Interviewer: The target is a transcription factor IIS-like protein, with this sequence: MAAFWLGTIKNMIDVKVICDACDKEIITESIVIQEERFADGLINAFFVCSSCGKKHHLLYHDDKTKELQAKIQACDDIHQKAKKKALVRKLKARLDQINNRV

The starting antibody Fv, numbered sequentially along each chain (H: for heavy, L: for light, target residues unprefixed), is: VH: QVQLVESGGGVAQPGRSLRLSCAASGFSFNIYAMHWVRQAPGKGLEWVAGINSFLLLKYYTDSVKGRFTISRDNSRSTLYLDINSLRAEDTAVYYCARTWFLFSDREFDLWGLGTLVTVSS VL: DIQVTQSPSSLSAFVGDRVTITCRASQGISYYLNWYQQKPGRAPKLLISSASGLERGVPSRFTASGSGTHFTLTISSLQPEDFATYYCQQGKNSRYVAFGGGTKVDIK

Folding the sequences together gives this model.
Amino acid sequence: MAAFWLGTIKNMIDVKVICDACDKEIITESIVIQEERFADGLINAFFVCSSCGKKHHLLYHDDKTKELQAKIQACDDIHQKAKKKALVRKLKARLDQINNRV
Amino acid sequence: QVQLVESGGGVAQPGRSLRLSCAASGFSFNIYAMHWVRQAPGKGLEWVAGINSFLLLKYYTDSVKGRFTISRDNSRSTLYLDINSLRAEDTAVYYCARTWFLFSDREFDLWGLGTLVTVSS
Amino acid sequence: DIQVTQSPSSLSAFVGDRVTITCRASQGISYYLNWYQQKPGRAPKLLISSASGLERGVPSRFTASGSGTHFTLTISSLQPEDFATYYCQQGKNSRYVAFGGGTKVDIK
Repeated sequence: MAAFWLGTIKNMIDVKVICDACDKEIITESIVIQEERFADGLINAFFVCSSCGKKHHLLYHDDKTKELQAKIQACDDIHQKAKKKALVRKLKARLDQINNRV
Repeated sequence: QVQLVESGGGVAQPGRSLRLSCAASGFSFNIYAMHWVRQAPGKGLEWVAGINSFLLLKYYTDSVKGRFTISRDNSRSTLYLDINSLRAEDTAVYYCARTWFLFSDREFDLWGLGTLVTVSS
Repeated sequence: DIQVTQSPSSLSAFVGDRVTITCRASQGISYYLNWYQQKPGRAPKLLISSASGLERGVPSRFTASGSGTHFTLTISSLQPEDFATYYCQQGKNSRYVAFGGGTKVDIK
């Protein structure tokens, strides 16, 4: 799972990443996505600034969202578009539930 | 109710500044990338700027680089656009819209109603 | 950066007609192409994602297809509420979003 988030991060990064606590550049190749699991099954994905140690929260997720992600990755974009869209909708709904609503 | 509501538009003179705001409700704002898309009167849609929530990455179309600043406050579920050195060609309705961070489709599945910025001399 | 070009820029048709709108990308974008409907005075509305995936609540008379550089949106039987401008949008670029120029559909 950590490798999945790193791949997602790398696809989004093509400029410098600046830590909002210490204002130093975070070298994107050195970003290590870490996970911490809580007793209620919630998982926090984050990385740590190599310069100042600030923990940068990415999102909360759980084992159900990991299962959904695996199913989505297994979908053939050509022949399983409708199935993939339905799974993405379920994943969005669960991540919205987990990560708080206003 | 899932919605986006823009505000802060109005009439301004060239060279002045404005701040646009977009209030989000009904969804987990912090896990969506947020964008500004504008539409000049009688013209098509033009993407202006985007920002994701967890890497503070900001992206701009070339014509606004150095003048516009996109920002967000996740604790208030609010997106901002600071427009400096206004030009006549910035006259447009400004929409805020969201994309989900995960997949590379970049579809805008939720839009606000827009706020009009008019730059007149 | 990847540009998209729509054709035609406008069209007029009778209720019940079949209409087709074309979008071409300047480079291959696989299936990362989205379609929007915009009525006058309103925000755009997502119709199609991933080249052919119908969004919830979109009538089945809307269909879309394509991959690579050539994409189409078809309305099989034009209805009065389909009077709008339609935009395609490439979703492949991570740092840049491009919309087509739009196709205005007028009902005769």

Designer: All structures and binding outcomes here are predictions from modeled complexes, not measurements.

Interviewer: How does H:L102Y change affinity for the target?

Designer: It is predicted to leave it about the same. In CDR-H3, the leucine rests against W5 and T8. Tyrosine keeps W5 and trades T8 for F4 and L91, while H:L55 loses touch with I13. The gains and losses may cancel, and the starting design remains our reference.

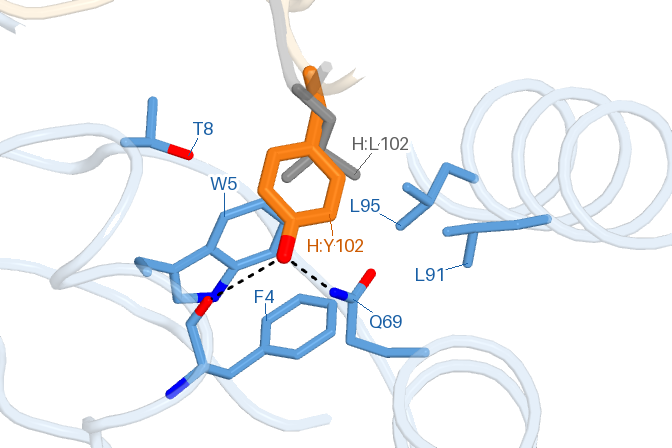
H:L102Y near F4, W5, T8 and L91, with the old side chain gray, the new one orange and target residues blue. Only one of the repeated predictions is pictured each time, with dashes for its possible hydrogen bonds; only those that persist from model to model count as bonds in the text.

Interviewer: Would ordering H:Y32H with H:W100E give me a better binder than I have now?

Designer: No, a far worse one, by prediction. H:Y32 in CDR-H1 hydrogen-bonds to D96, and H:W100 in CDR-H3 covers V88, L91, K92 and L95 along a helix. The variant cannot be placed reliably, so its contacts are unknown. Glutamate probably suits that largely nonpolar patch poorly, though the histidine may share the blame.

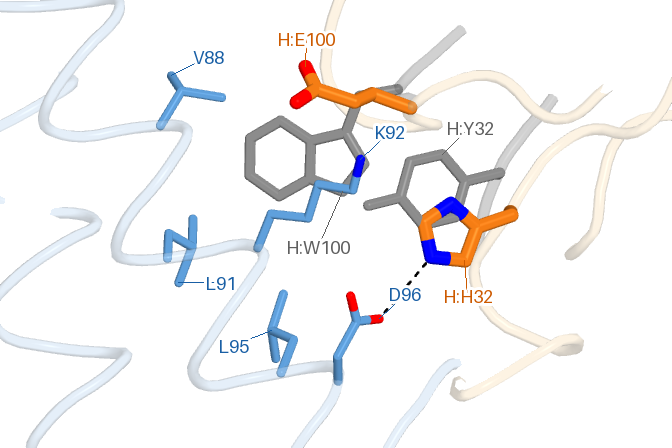
H:Y32H and H:W100E with V88, L91, K92, L95 and D96.

Interviewer: Hypothetically, would H:W100D with H:F103T make binding worse or better?

Designer: Worse, the prediction says, and no dependable pose emerges. In the reference, H:F103 joins the tryptophan on V88 and L91 and also reaches I72. Exchanging both rings for short polar groups probably strips hydrophobic cover from the helix.

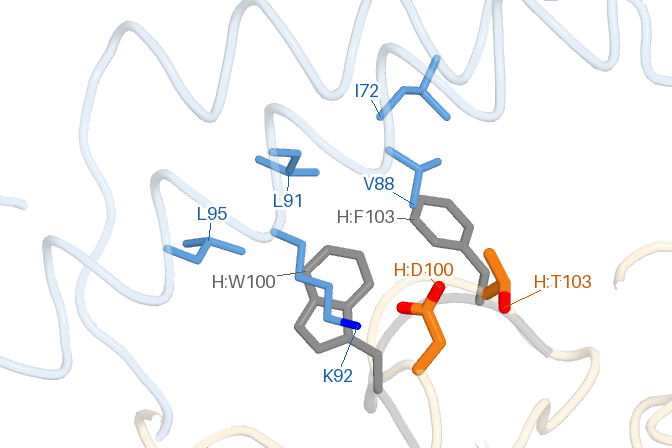
H:W100D and H:F103T with I72, V88, L91, K92 and L95.

Interviewer: Does H:W100E with H:F101N reduce the binder's affinity?

Designer: Yes, predicted affinity falls. H:F101 lies against W5 and M12, so this pair removes aromatic groups from two nonpolar patches. Where the new side chains would sit is uncertain. Glutamate could in principle pair with K92, but any such attraction seems insufficient to make up for the rings.

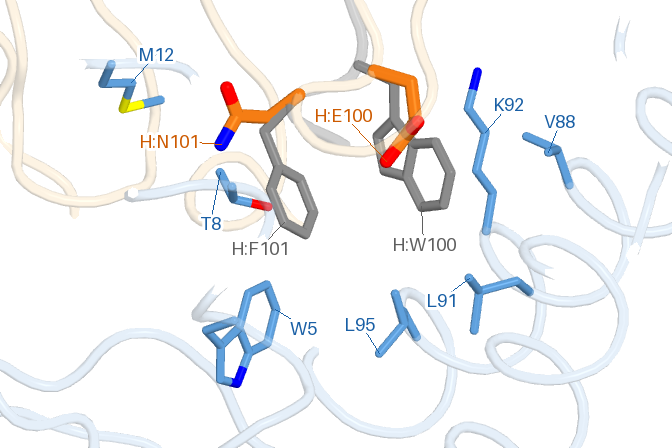
H:W100E and H:F101N with W5, M12, V88, L91, K92 and L95.

Interviewer: What does H:S28R do to affinity?

Designer: It is expected to lower it sharply. This CDR-H1 serine sits against D96 and N99 and hydrogen-bonds to the backbone of D96 and N100. The arginine variant has no convincing placement. I infer that a site so close to the target's backbone has little room for a long side chain.

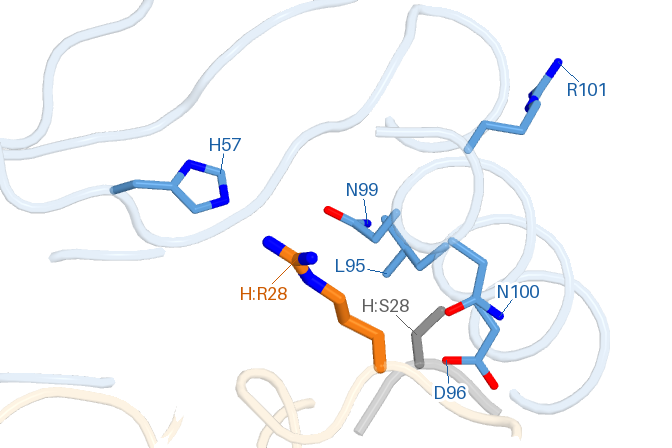
H:S28R with D96, N99, N100 and R101.

Interviewer: Would H:S28N with H:E107F give me a better binder?

Designer: No, the prediction is a much worse one, with no settled pose. Asparagine can form hydrogen bonds, but it is bulkier than serine and may crowd the site. H:E107 in CDR-H3 only grazes K92, yet phenylalanine removes a negative charge near that lysine. Either substitution could be responsible.

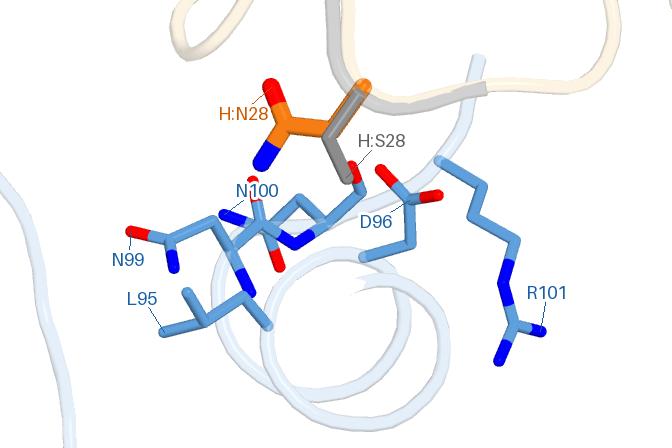
H:S28N, laid onto the reference pose, with D96, N99 and N100.

Interviewer: Would H:D109A with L:E55Q make binding worse or better?

Designer: Far worse, as modeled. H:D109 in CDR-H3 forms a salt bridge with K92, and L:E55 in CDR-L2 forms one with K85. Neutral replacements can make neither bridge, and the variant's position is unresolved. Charge pairing along this helix appears useful, although I cannot say which bridge matters.

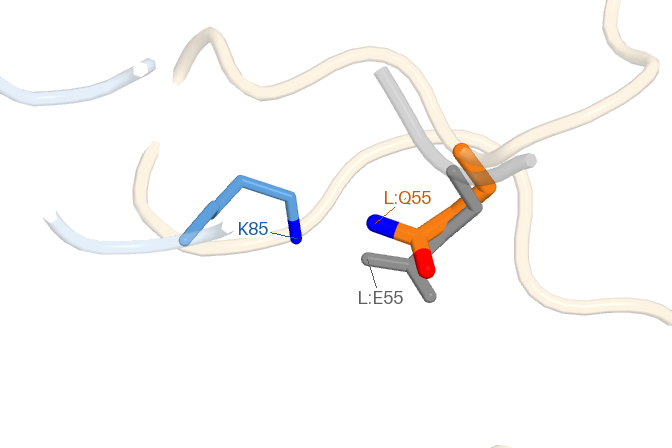
L:E55Q, laid onto the reference pose, with K85.

Interviewer: Does H:S28A reduce affinity?

Designer: No, it raises predicted affinity, and this variant becomes the reference. Alanine lacks serine's hydroxyl, but it nestles against D96, N99 and N100, with a backbone hydrogen bond to D96. Taken with the arginine and asparagine variants, this suggests that small size matters more here than a polar side chain.

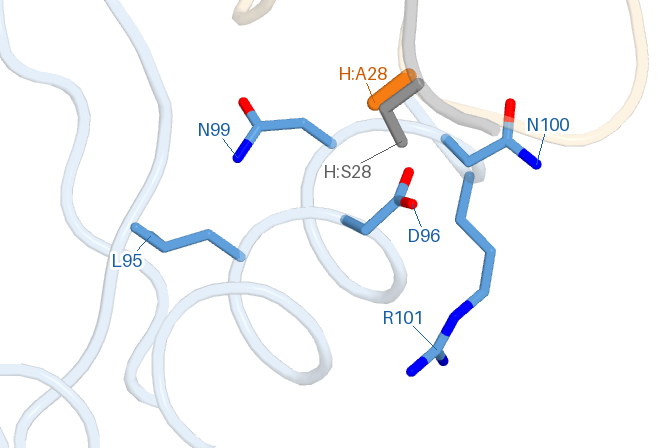
H:S28A with D96, N99 and N100.

Interviewer: How does L:R56W with L:R95G change affinity?

Designer: The computed result is about level, so neither is kept. L:R56 in CDR-L2 sits near the similarly charged R89, while L:R95 in CDR-L3 forms a salt bridge with D14. Neither replacement makes a lasting contact. Relief of repulsion may offset the lost bridge, or both positions may contribute little.

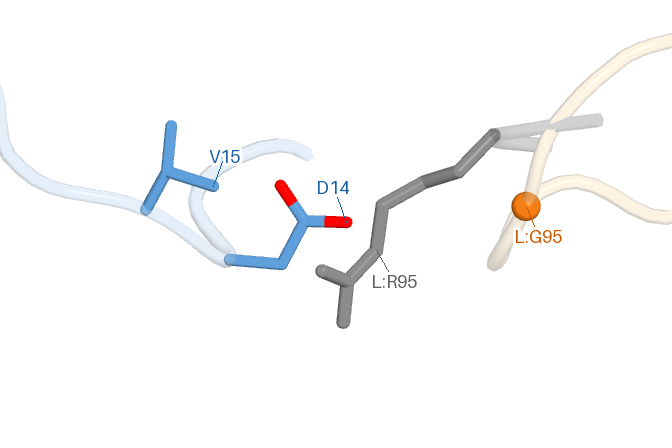
L:R95G with D14 and V15.

Interviewer: Would ordering H:W100F with H:D109V get me a better binder?

Designer: Yes, a better one is predicted, and both substitutions join H:S28A in the reference. Phenylalanine touches K92 and L95, as tryptophan does in the H:S28A design. Valine gives up the K92 salt bridge and has no stable partner, so that bridge is dispensable in this setting.

Nearby, H:Y32 shifts its packing from K92 to D96. H:L102 leaves F4, gaining L59 and a backbone hydrogen bond to T8, and H:F103 leaves I72. The loop may settle better around a smaller ring, but the credit belongs to the pair.

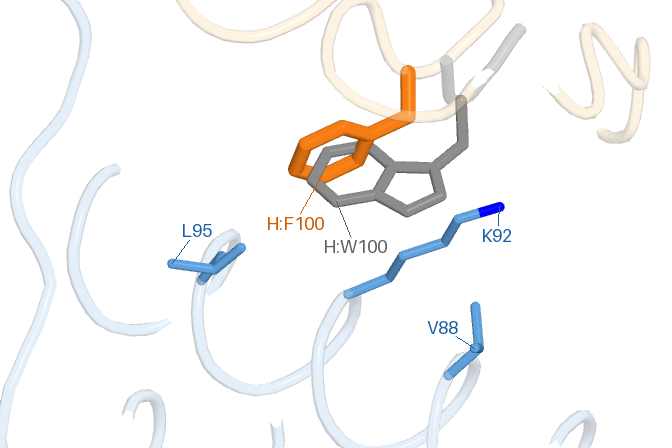
H:W100F with V88, K92 and L95.

Interviewer: Hypothetically, would H:I31L make this binder worse or better?

Designer: Worse, according to the prediction. Both side chains meet L95 and N99 from CDR-H1, while elsewhere H:F103 loses a contact with F4. The contacts do not really explain the drop. Isoleucine branches closer to the backbone, and that shape may fit better.

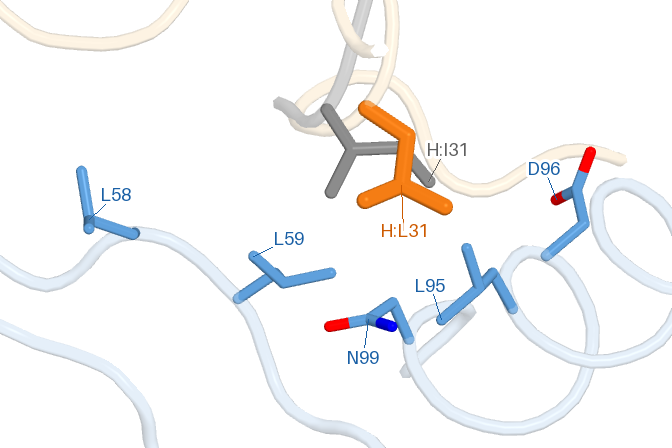
H:I31L with L95, D96 and N99.

Interviewer: Does H:I31L combined with H:L57D reduce affinity?

Designer: Yes, modeled affinity drops steeply, leaving no trustworthy pose. H:L57 in CDR-H2 leans on I13 and V17. Since the loss exceeds that of H:I31L alone, aspartate seems to add harm, plausibly by putting a charge against those hydrophobic residues.

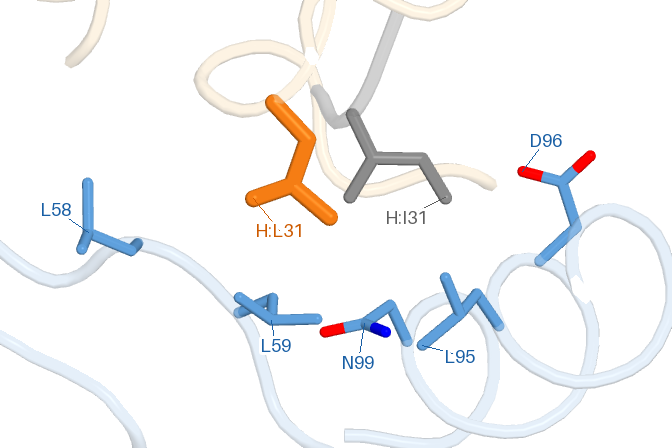
H:I31L in the paired variant, with L58, L59, L95 and N99.

Interviewer: How does H:L57D with L:Y31H change affinity?

Designer: It is predicted to lower it greatly, and the new contacts cannot be assigned. L:Y31 in CDR-L1 only brushes K81, so the likelier cause is again the loss of leucine beside I13 and V17. A contribution from the histidine remains possible.

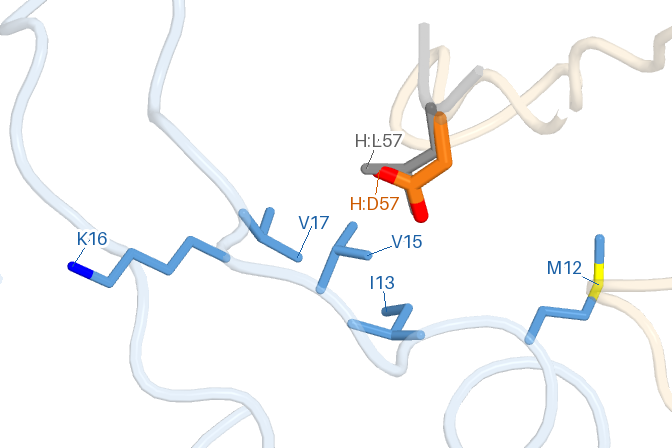
H:L57D, laid onto the reference pose, with I13, V15 and V17.

Interviewer: Would H:Y32F with H:F54G be a better binder to order?

Designer: No, it is expected to be far worse, and its placement is unclear. Phenylalanine lacks the hydroxyl that H:Y32 can offer D96. Glycine removes the CDR-H2 ring that lies on I9 and L58, and may also loosen the loop. The two effects cannot be separated.

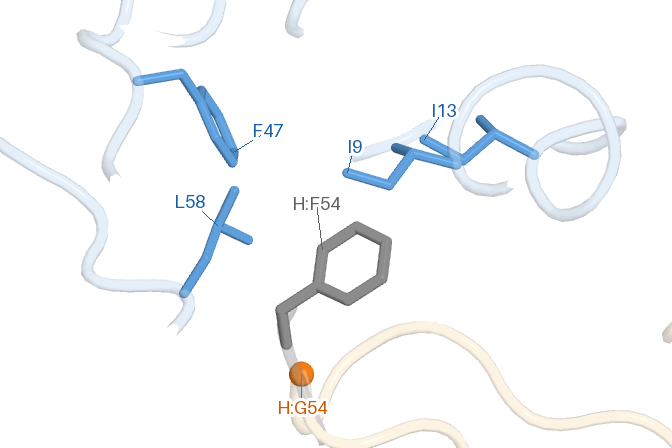
H:F54G, laid onto the reference pose, with I9, I13, F47 and L58.

Interviewer: Would H:F27H with H:S104Y make binding worse or better?

Designer: Better, as predicted, and both enter the reference. H:S104 in CDR-H3 has no consistent contact, whereas tyrosine reaches N11, lying against it and forming a hydrogen bond. In CDR-H1, H:F27 skims D96 and N100, and histidine skims only N100. H:I31 also gains D96, and H:F103 gains L95. The N11 contact is an appealing explanation, though no variant isolates it.

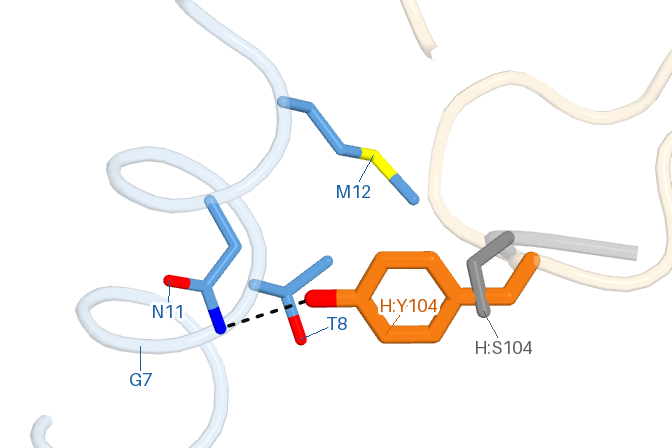
H:S104Y with G7, T8, N11 and M12.

Interviewer: Which design comes out best overall?

Designer: The one carrying H:F27H, H:S28A, H:W100F, H:S104Y and H:D109V. It is predicted to bind far better than the start, with moderate confidence in its interface. Its sequence is: VH: QVQLVESGGGVAQPGRSLRLSCAASGHAFNIYAMHWVRQAPGKGLEWVAGINSFLLLKYYTDSVKGRFTISRDNSRSTLYLDINSLRAEDTAVYYCARTFFLFYDREFVLWGLGTLVTVSS VL: DIQVTQSPSSLSAFVGDRVTITCRASQGISYYLNWYQQKPGRAPKLLISSASGLERGVPSRFTASGSGTHFTLTISSLQPEDFATYYCQQGKNSRYVAFGGGTKVDIK

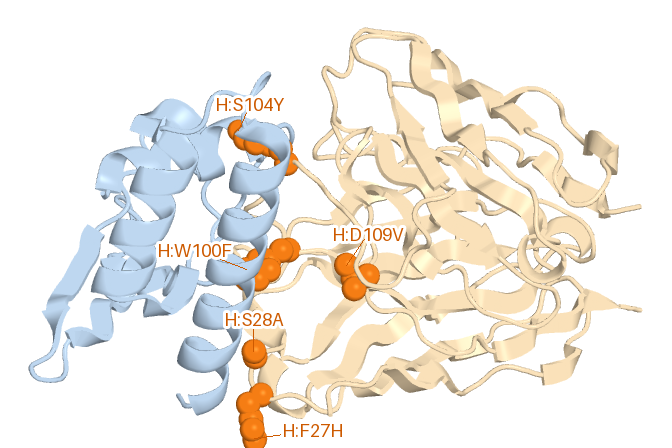
The final complex, with the target pale blue, the binder pale orange and side chains that differ from the start as orange spheres.

Interviewer: What does this target want from a binder?

Designer: The predictions favor a hydrophobic center supplied by the heavy chain. Aromatic H:F100 and H:F103 cover the helix around K92 and L95, H:F54 and H:F101 meet L58, and H:L57 lies on I13 and V17. Position H:102 accepts leucine or tyrosine.

Around that center, they favor a small alanine at H:28, isoleucine over leucine at H:31, and designs with tyrosines at H:32 and H:104 to hydrogen-bond with D96 and N11. Acidic residues face the helix's lysines in the final model: L:E55 pairs with K85, while H:D105 and H:E107 pair with K92.

They disfavor bulk at H:28. With less certainty about individual positions, since the substitutions come in pairs, they also disfavor acids at H:57 or H:100, trading the central rings for small or polar residues, and neutralizing the partners of K85 and K92 together.